# Substitutions in a nanobody designed against YdfZ

The target was the putative selenium delivery protein YdfZ from Pectobacteriaceae.

Target sequence: MYTAYDRYRNPLSTGCRVMQDGSHTVGITAAIHAENLKREDVRKAKCVELQGMSGFFVPEELMRLGRA

Starting nanobody, numbered sequentially along the chain: ELQLVESGGGLVQAGGSLTVSCAASGFAVSTYWVGWSRQAPGKERELVAAIETDGIINYADTVKGRFTISRDNAKNTLYLQMNSLKPEDTAMYYCAAVLPDPSSGGRLFKVYWGQGTQVTVSG

Backbone model:
């Protein structure tokens, strides 16, 4: 299992508040789907779900606002 | 009423230094995520420095070692000390905070921006 990292290389976990670069969408991580990804692929993969939002987010396009 | 008011921008020579300030009202800068973004002409807004809710400080690689973010809780003010300035640092600098959205009863959060302060670095 590989850790997802944000734009600043902070580790992302479920339950942390994040902001998406560009859109400035703010949400809370609901799941991180990295279990079937190579370590080097995780940060650019659409593998993060935000609570109450459809679609998947890319770890390096997110900025952690605080730890879970 | 929530407000973020930037000041301290201006014209500076390459290699010089400048400090920009953001006076906050309606919330405590010590409690929420706060940060500085910049936007140069024709480019997307880039987050350059931030303080997380638990005090961890982050810098973009492009400014690390040259910029220092800090806050003065008594004055409720956020600062960005910029050293070794380069022409590519020329941008409008915006203060930002992520705060509870009153329209959601505080359940949801959104980003709030100041009006910005212009920093121009001449070569």

All structures and outcomes described here were predicted by computation, and none was measured.

## 1. Trp33 to Tyr and Val111 to Asn

The candidate carrying Trp33 to Tyr in CDR1 and Val111 to Asn in CDR3 ranked far worse than the starting design. Trp33 had rested against the target's Met19 and Leu65, and Val111 against its Met19 and His24. The altered nanobody could not be placed reliably. A smaller ring and a polar amide may have covered this largely hydrophobic patch poorly, though their effects could not be separated.

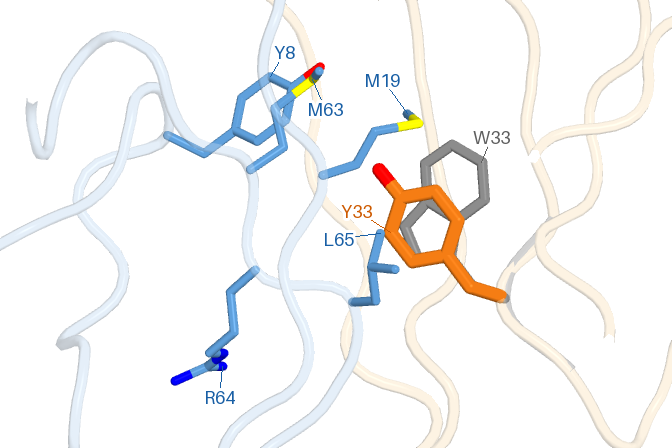
Trp33 to Tyr, overlaid on the earlier pose, with the old side chain gray, the new one orange, and target Tyr8, Met19, Met63, Arg64 and Leu65 blue. Throughout, dashed lines are the polar contacts of just the one model drawn; only those that persist from model to model count as bonds in the text.

## 2. Phe109 to Arg

On its own, Phe109 to Arg in CDR3 made the ranking much worse. The phenyl ring had lain against the target's Arg17, and its replacement left no dependable binding geometry. An aromatic face suits an arginine side chain, whereas a second positive charge would probably repel it.

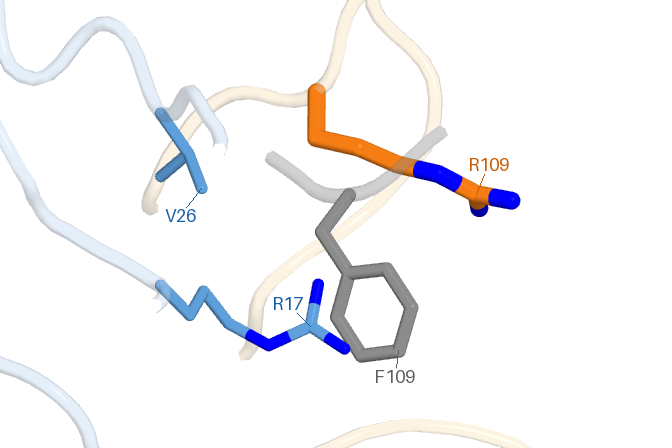
Phe109 to Arg beside target Arg17 and Val26.

## 3. Ile56 to Tyr and Tyr59 to Ile

Two CDR2 substitutions, Ile56 to Tyr and Tyr59 to Ile, together ranked far below the start. Ile56 had leaned on the target's Arg67, while Tyr59 only grazed its Tyr8. The new complex was too uncertain to show whether added bulk at 56 or the missing ring at 59 mattered more.

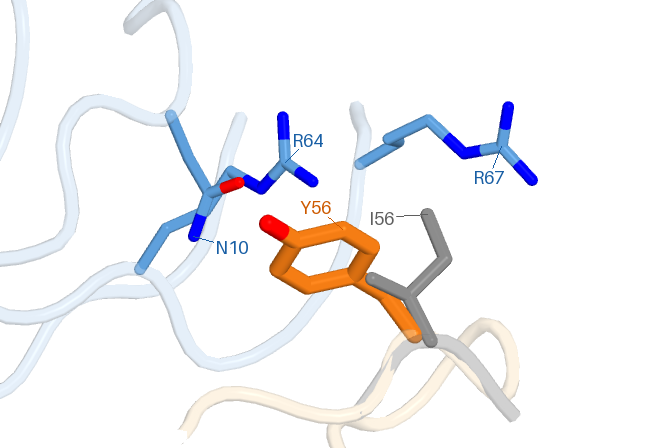
Ile56 to Tyr, overlaid on the earlier pose, near target Asn10, Arg64 and Arg67.

## 4. Asp54 to Ala and Val111 to Ala

Changing Asp54 to Ala in CDR2 and Val111 to Ala in CDR3 gave a worse ranking. Alanine could not keep Asp54's salt bridge to the target's Arg67, and it offered less surface than valine to target Met19 and His24. Either loss could have contributed, but the candidate's placement was unresolved.

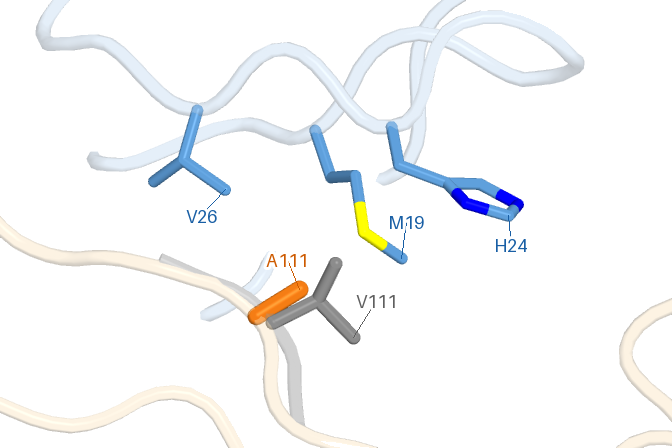
Val111 to Ala with target Met19, His24 and Val26.

## 5. Glu52 to Val and Asp54 to Thr

With Glu52 to Val and Asp54 to Thr, both in CDR2, the nanobody ranked far worse. Glu52 had formed a salt bridge with the target's Arg64, hydrogen-bonded to its Asn10 and lain along its Arg64 to Gly66 stretch. No reliable arrangement emerged, plausibly because both carboxylates facing target Arg64 and Arg67 were gone.

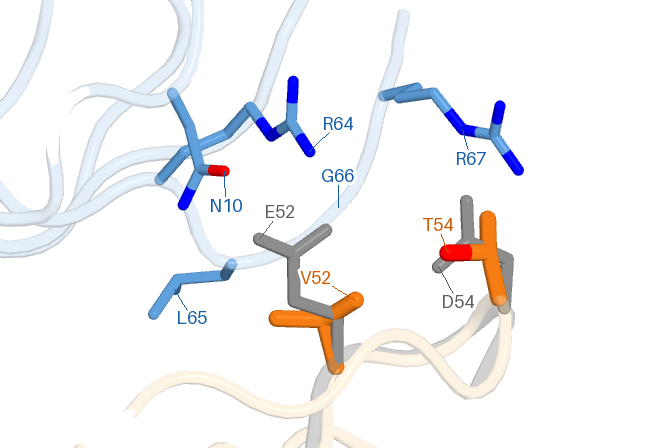
Glu52 to Val and Asp54 to Thr, overlaid on the earlier pose, with target Asn10 and Arg64 through Arg67.

## 6. Glu52 to Trp and Tyr59 to Met

Pairing Glu52 to Trp with Tyr59 to Met also ranked much worse, and the new contacts could not be established. A bulky, neutral indole was probably a poor replacement for the acid paired with target Arg64, although the change at 59, near target Tyr8, may have added to the cost.

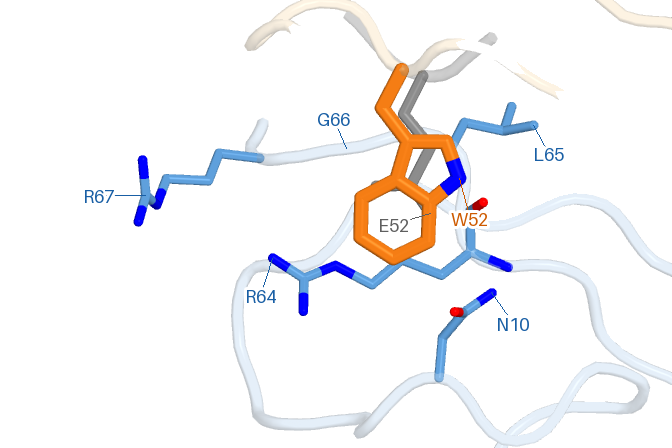
Glu52 to Trp among target Asn10 and Arg64 through Arg67.

## 7. Thr53 to Val and Ile56 to Glu

A far worse ranking followed Thr53 to Val and Ile56 to Glu in CDR2. Thr53 had shared a main-chain hydrogen bond with the target's Leu65, which valine could in principle retain, and glutamate might have suited target Arg67. The old contacts therefore did not readily explain the result, and no trustworthy new ones were available.

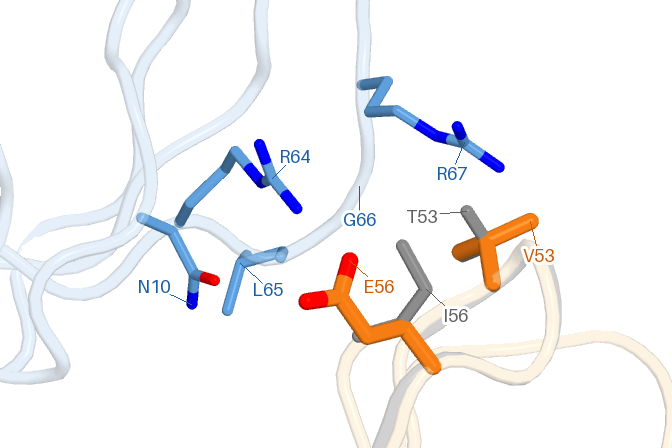
Ile56 to Glu and Thr53 to Val, overlaid on the earlier pose, with target Asn10 and Arg64 through Arg67.

## 8. Asp54 to Ile and Val111 to Pro

The combination of Asp54 to Ile and Val111 to Pro ranked far worse and had no settled position on the target. Isoleucine removed the charge facing target Arg67, while proline may have distorted the CDR3 backbone where it met target Met19 and His24.

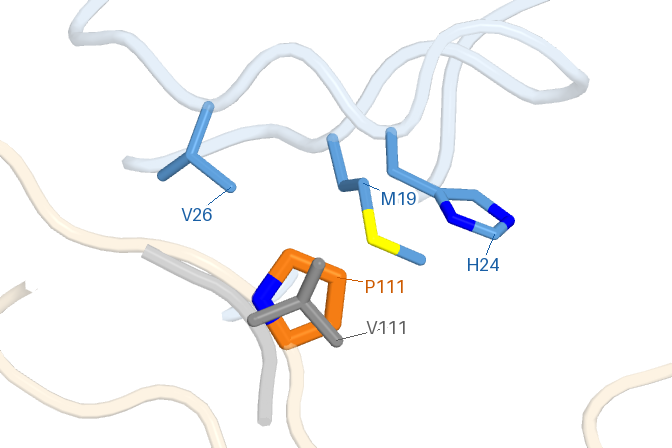
Val111 to Pro next to target Met19, His24 and Val26.

## 9. Lys110 to Arg

Lys110 to Arg in CDR3 left the ranking essentially unchanged, so the starting design remained the current lead. Both side chains merely brushed the target's Val26, consistent with a peripheral site tolerating a swap of like charges. Elsewhere, the nanobody's Ile56 lost its packing against target Arg67 without evident cost.

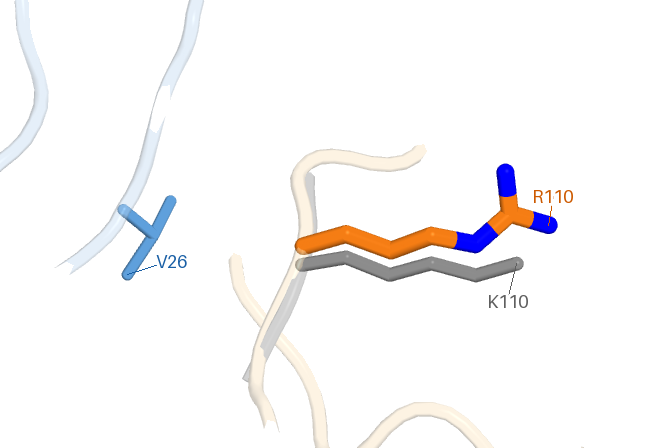
Lys110 to Arg near target Val26.

## 10. Thr53 to Asn and Phe109 to Asp

This candidate combined Thr53 to Asn with Phe109 to Asp and ranked much worse. Aspartate might have complemented the target's Arg17, but no convincing complex was predicted. Ring packing may have mattered more than charge there, or asparagine may have disturbed the main-chain pairing with target Leu65.

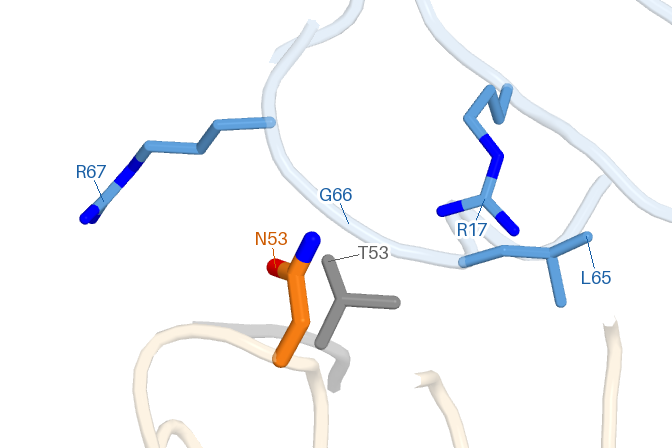
Thr53 to Asn with target Arg17, Leu65, Gly66 and Arg67.

## 11. Ile56 to Thr and Asn58 to Ile

Ile56 to Thr together with Asn58 to Ile ranked far below the current lead. In CDR2, Asn58 had touched the target's Tyr8 and hydrogen-bonded to its Asn10, while Ile56 had met its Arg67. With the new placement uncertain, neither substitution could be singled out as the cause.

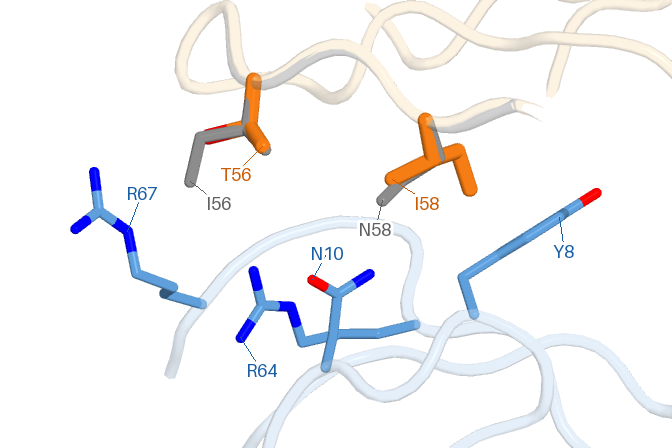
Asn58 to Ile and Ile56 to Thr, overlaid on the earlier pose, with target Tyr8, Asn10, Arg64 and Arg67.

## 12. Glu52 to Asp and Phe109 to Tyr

The candidate with Glu52 to Asp and Phe109 to Tyr ranked better and became the current lead, carrying both substitutions forward. Asp52 gave up the hydrogen bond to target Asn10 but kept the salt bridge to its Arg64 and the contacts with its Leu65 and Gly66. Tyr109 still lay against target Arg17.

Elsewhere, the nanobody's Thr53 gained hydrogen bonds to the backbone of target Leu65 and Arg67, and its Trp33 reached target Met63. Its Ile56 stopped packing against target Arg67, and framework Asp61 lost a salt bridge to target Arg9. The shorter acid may have let CDR2 settle closer to the target backbone, but neither substitution was tried alone.

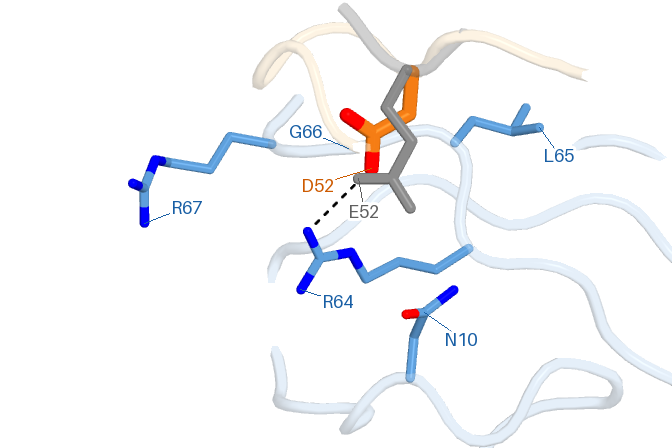
Glu52 to Asp with target Asn10 and Arg64 through Arg67.

## 13. Ile56 to Tyr

Made alone on the new lead, Ile56 to Tyr ranked far worse. Isoleucine had made only glancing contact with target Asn10 and Arg64, and tyrosine just skimmed the latter. That small difference did not explain so large a drop, but the outcome suggested that Tyr56 could also have hurt the third candidate.

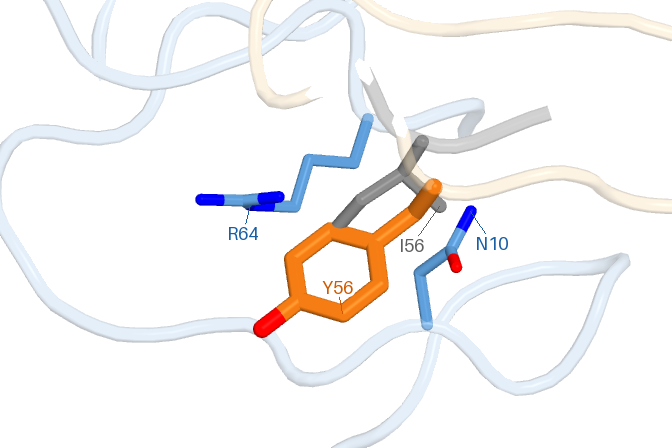
Ile56 to Tyr beside target Asn10 and Arg64.

## 14. Asp52 to Ala and Asp54 to Asn

Asp52 to Ala with Asp54 to Asn made the ranking much worse. In the current lead, both acids formed salt bridges with the target's Arg64, and Asp54 also engaged its Arg67 through a salt bridge, packing and a hydrogen bond to the backbone. With both neutralized, the nanobody could not be positioned with confidence. As in the fifth candidate, this pointed to a need for negative charge here.

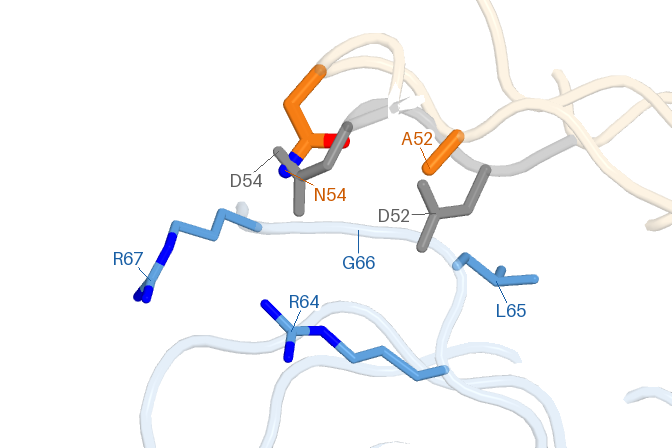
Asp52 to Ala and Asp54 to Asn with target Arg64 through Arg67.

## 15. Asn58 to Tyr and Tyr59 to Pro

The adjacent substitutions Asn58 to Tyr and Tyr59 to Pro ranked far worse. Tyr58 sat against the target's Asn10 without the former hydrogen bond or the contact with its Tyr8, and Pro59 made no consistent contact. Losing the packing against target Tyr8, or straining the nanobody backbone with proline, could have been responsible.

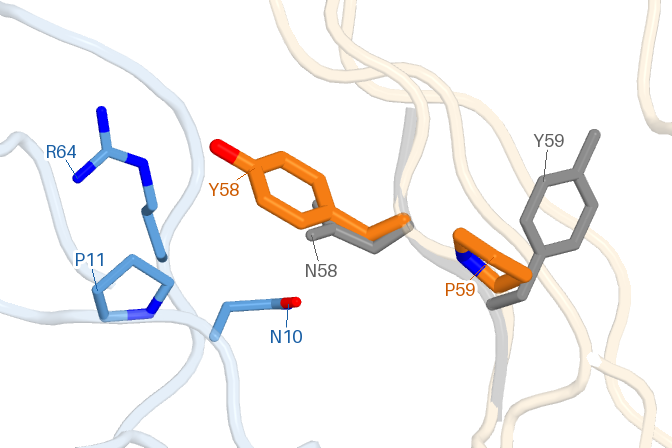
Asn58 to Tyr and Tyr59 to Pro, with the old binder overlaid on the new pose, near target Asn10, Pro11 and Arg64.

## 16. Asn58 to Val

Asn58 to Val alone ranked better and was kept. Valine preserved the contact with the target's Tyr8 and dropped the hydrogen bond to its Asn10, which was evidently dispensable. A compact nonpolar side chain may have suited the aromatic ring better. The similar isoleucine had appeared in the much poorer eleventh candidate, but it was larger, accompanied by Ile56 to Thr and set in the starting design.

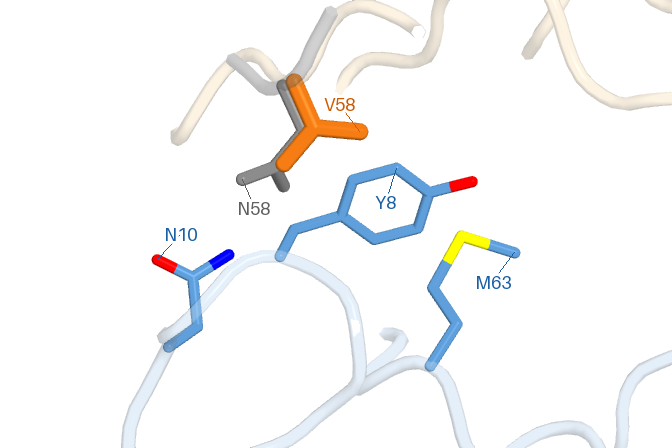
Asn58 to Val with target Tyr8, Asn10 and Met63.

## The final design and what the predictions favored

The best design carried Glu52 to Asp, Asn58 to Val and Phe109 to Tyr. It ranked far better than the start, and its interface was predicted with moderate confidence.

Final sequence: ELQLVESGGGLVQAGGSLTVSCAASGFAVSTYWVGWSRQAPGKERELVAAIDTDGIIVYADTVKGRFTISRDNAKNTLYLQMNSLKPEDTAMYYCAAVLPDPSSGGRLYKVYWGQGTQVTVSG

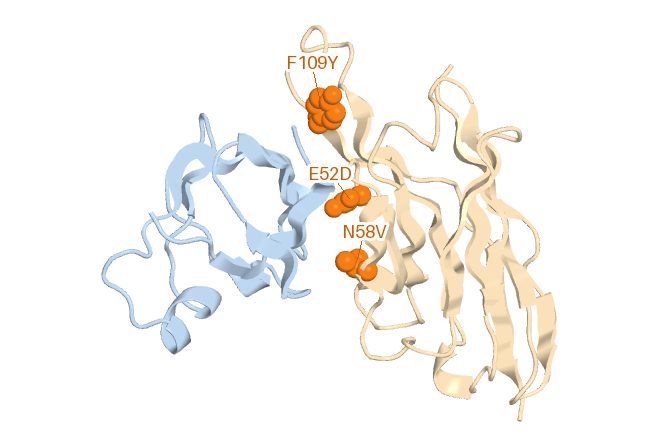
The final complex, with the target pale blue, the nanobody pale orange and the side chains that differ from the start as orange spheres.

The predictions favored an acidic CDR2 running along the target's Arg64 to Arg67 segment. Aspartates at nanobody positions 52 and 54 paired with target Arg64, while Thr53 and Asp54 hydrogen-bonded to the target backbone. They also favored an aromatic ring at 109 against target Arg17 and a small hydrophobic residue at 58 against target Tyr8.

Nonpolar side chains supplied the rest. Trp33 covered the target's Met19, Met63 and Leu65, and Val111 met its His24. Leu47 lay against target Tyr8 and Met63, Val98 against target Val26 and Leu65, and Trp113 against target His24, although these three nanobody positions were never varied.

The clearest things to avoid were arginine at 109 and tyrosine at 56, each strongly disfavored alone. Removing the CDR2 acids, replacing Trp33, Thr53 or Val111, and introducing proline also accompanied worse rankings, but only in paired substitutions, so their individual effects on predicted binding remained uncertain.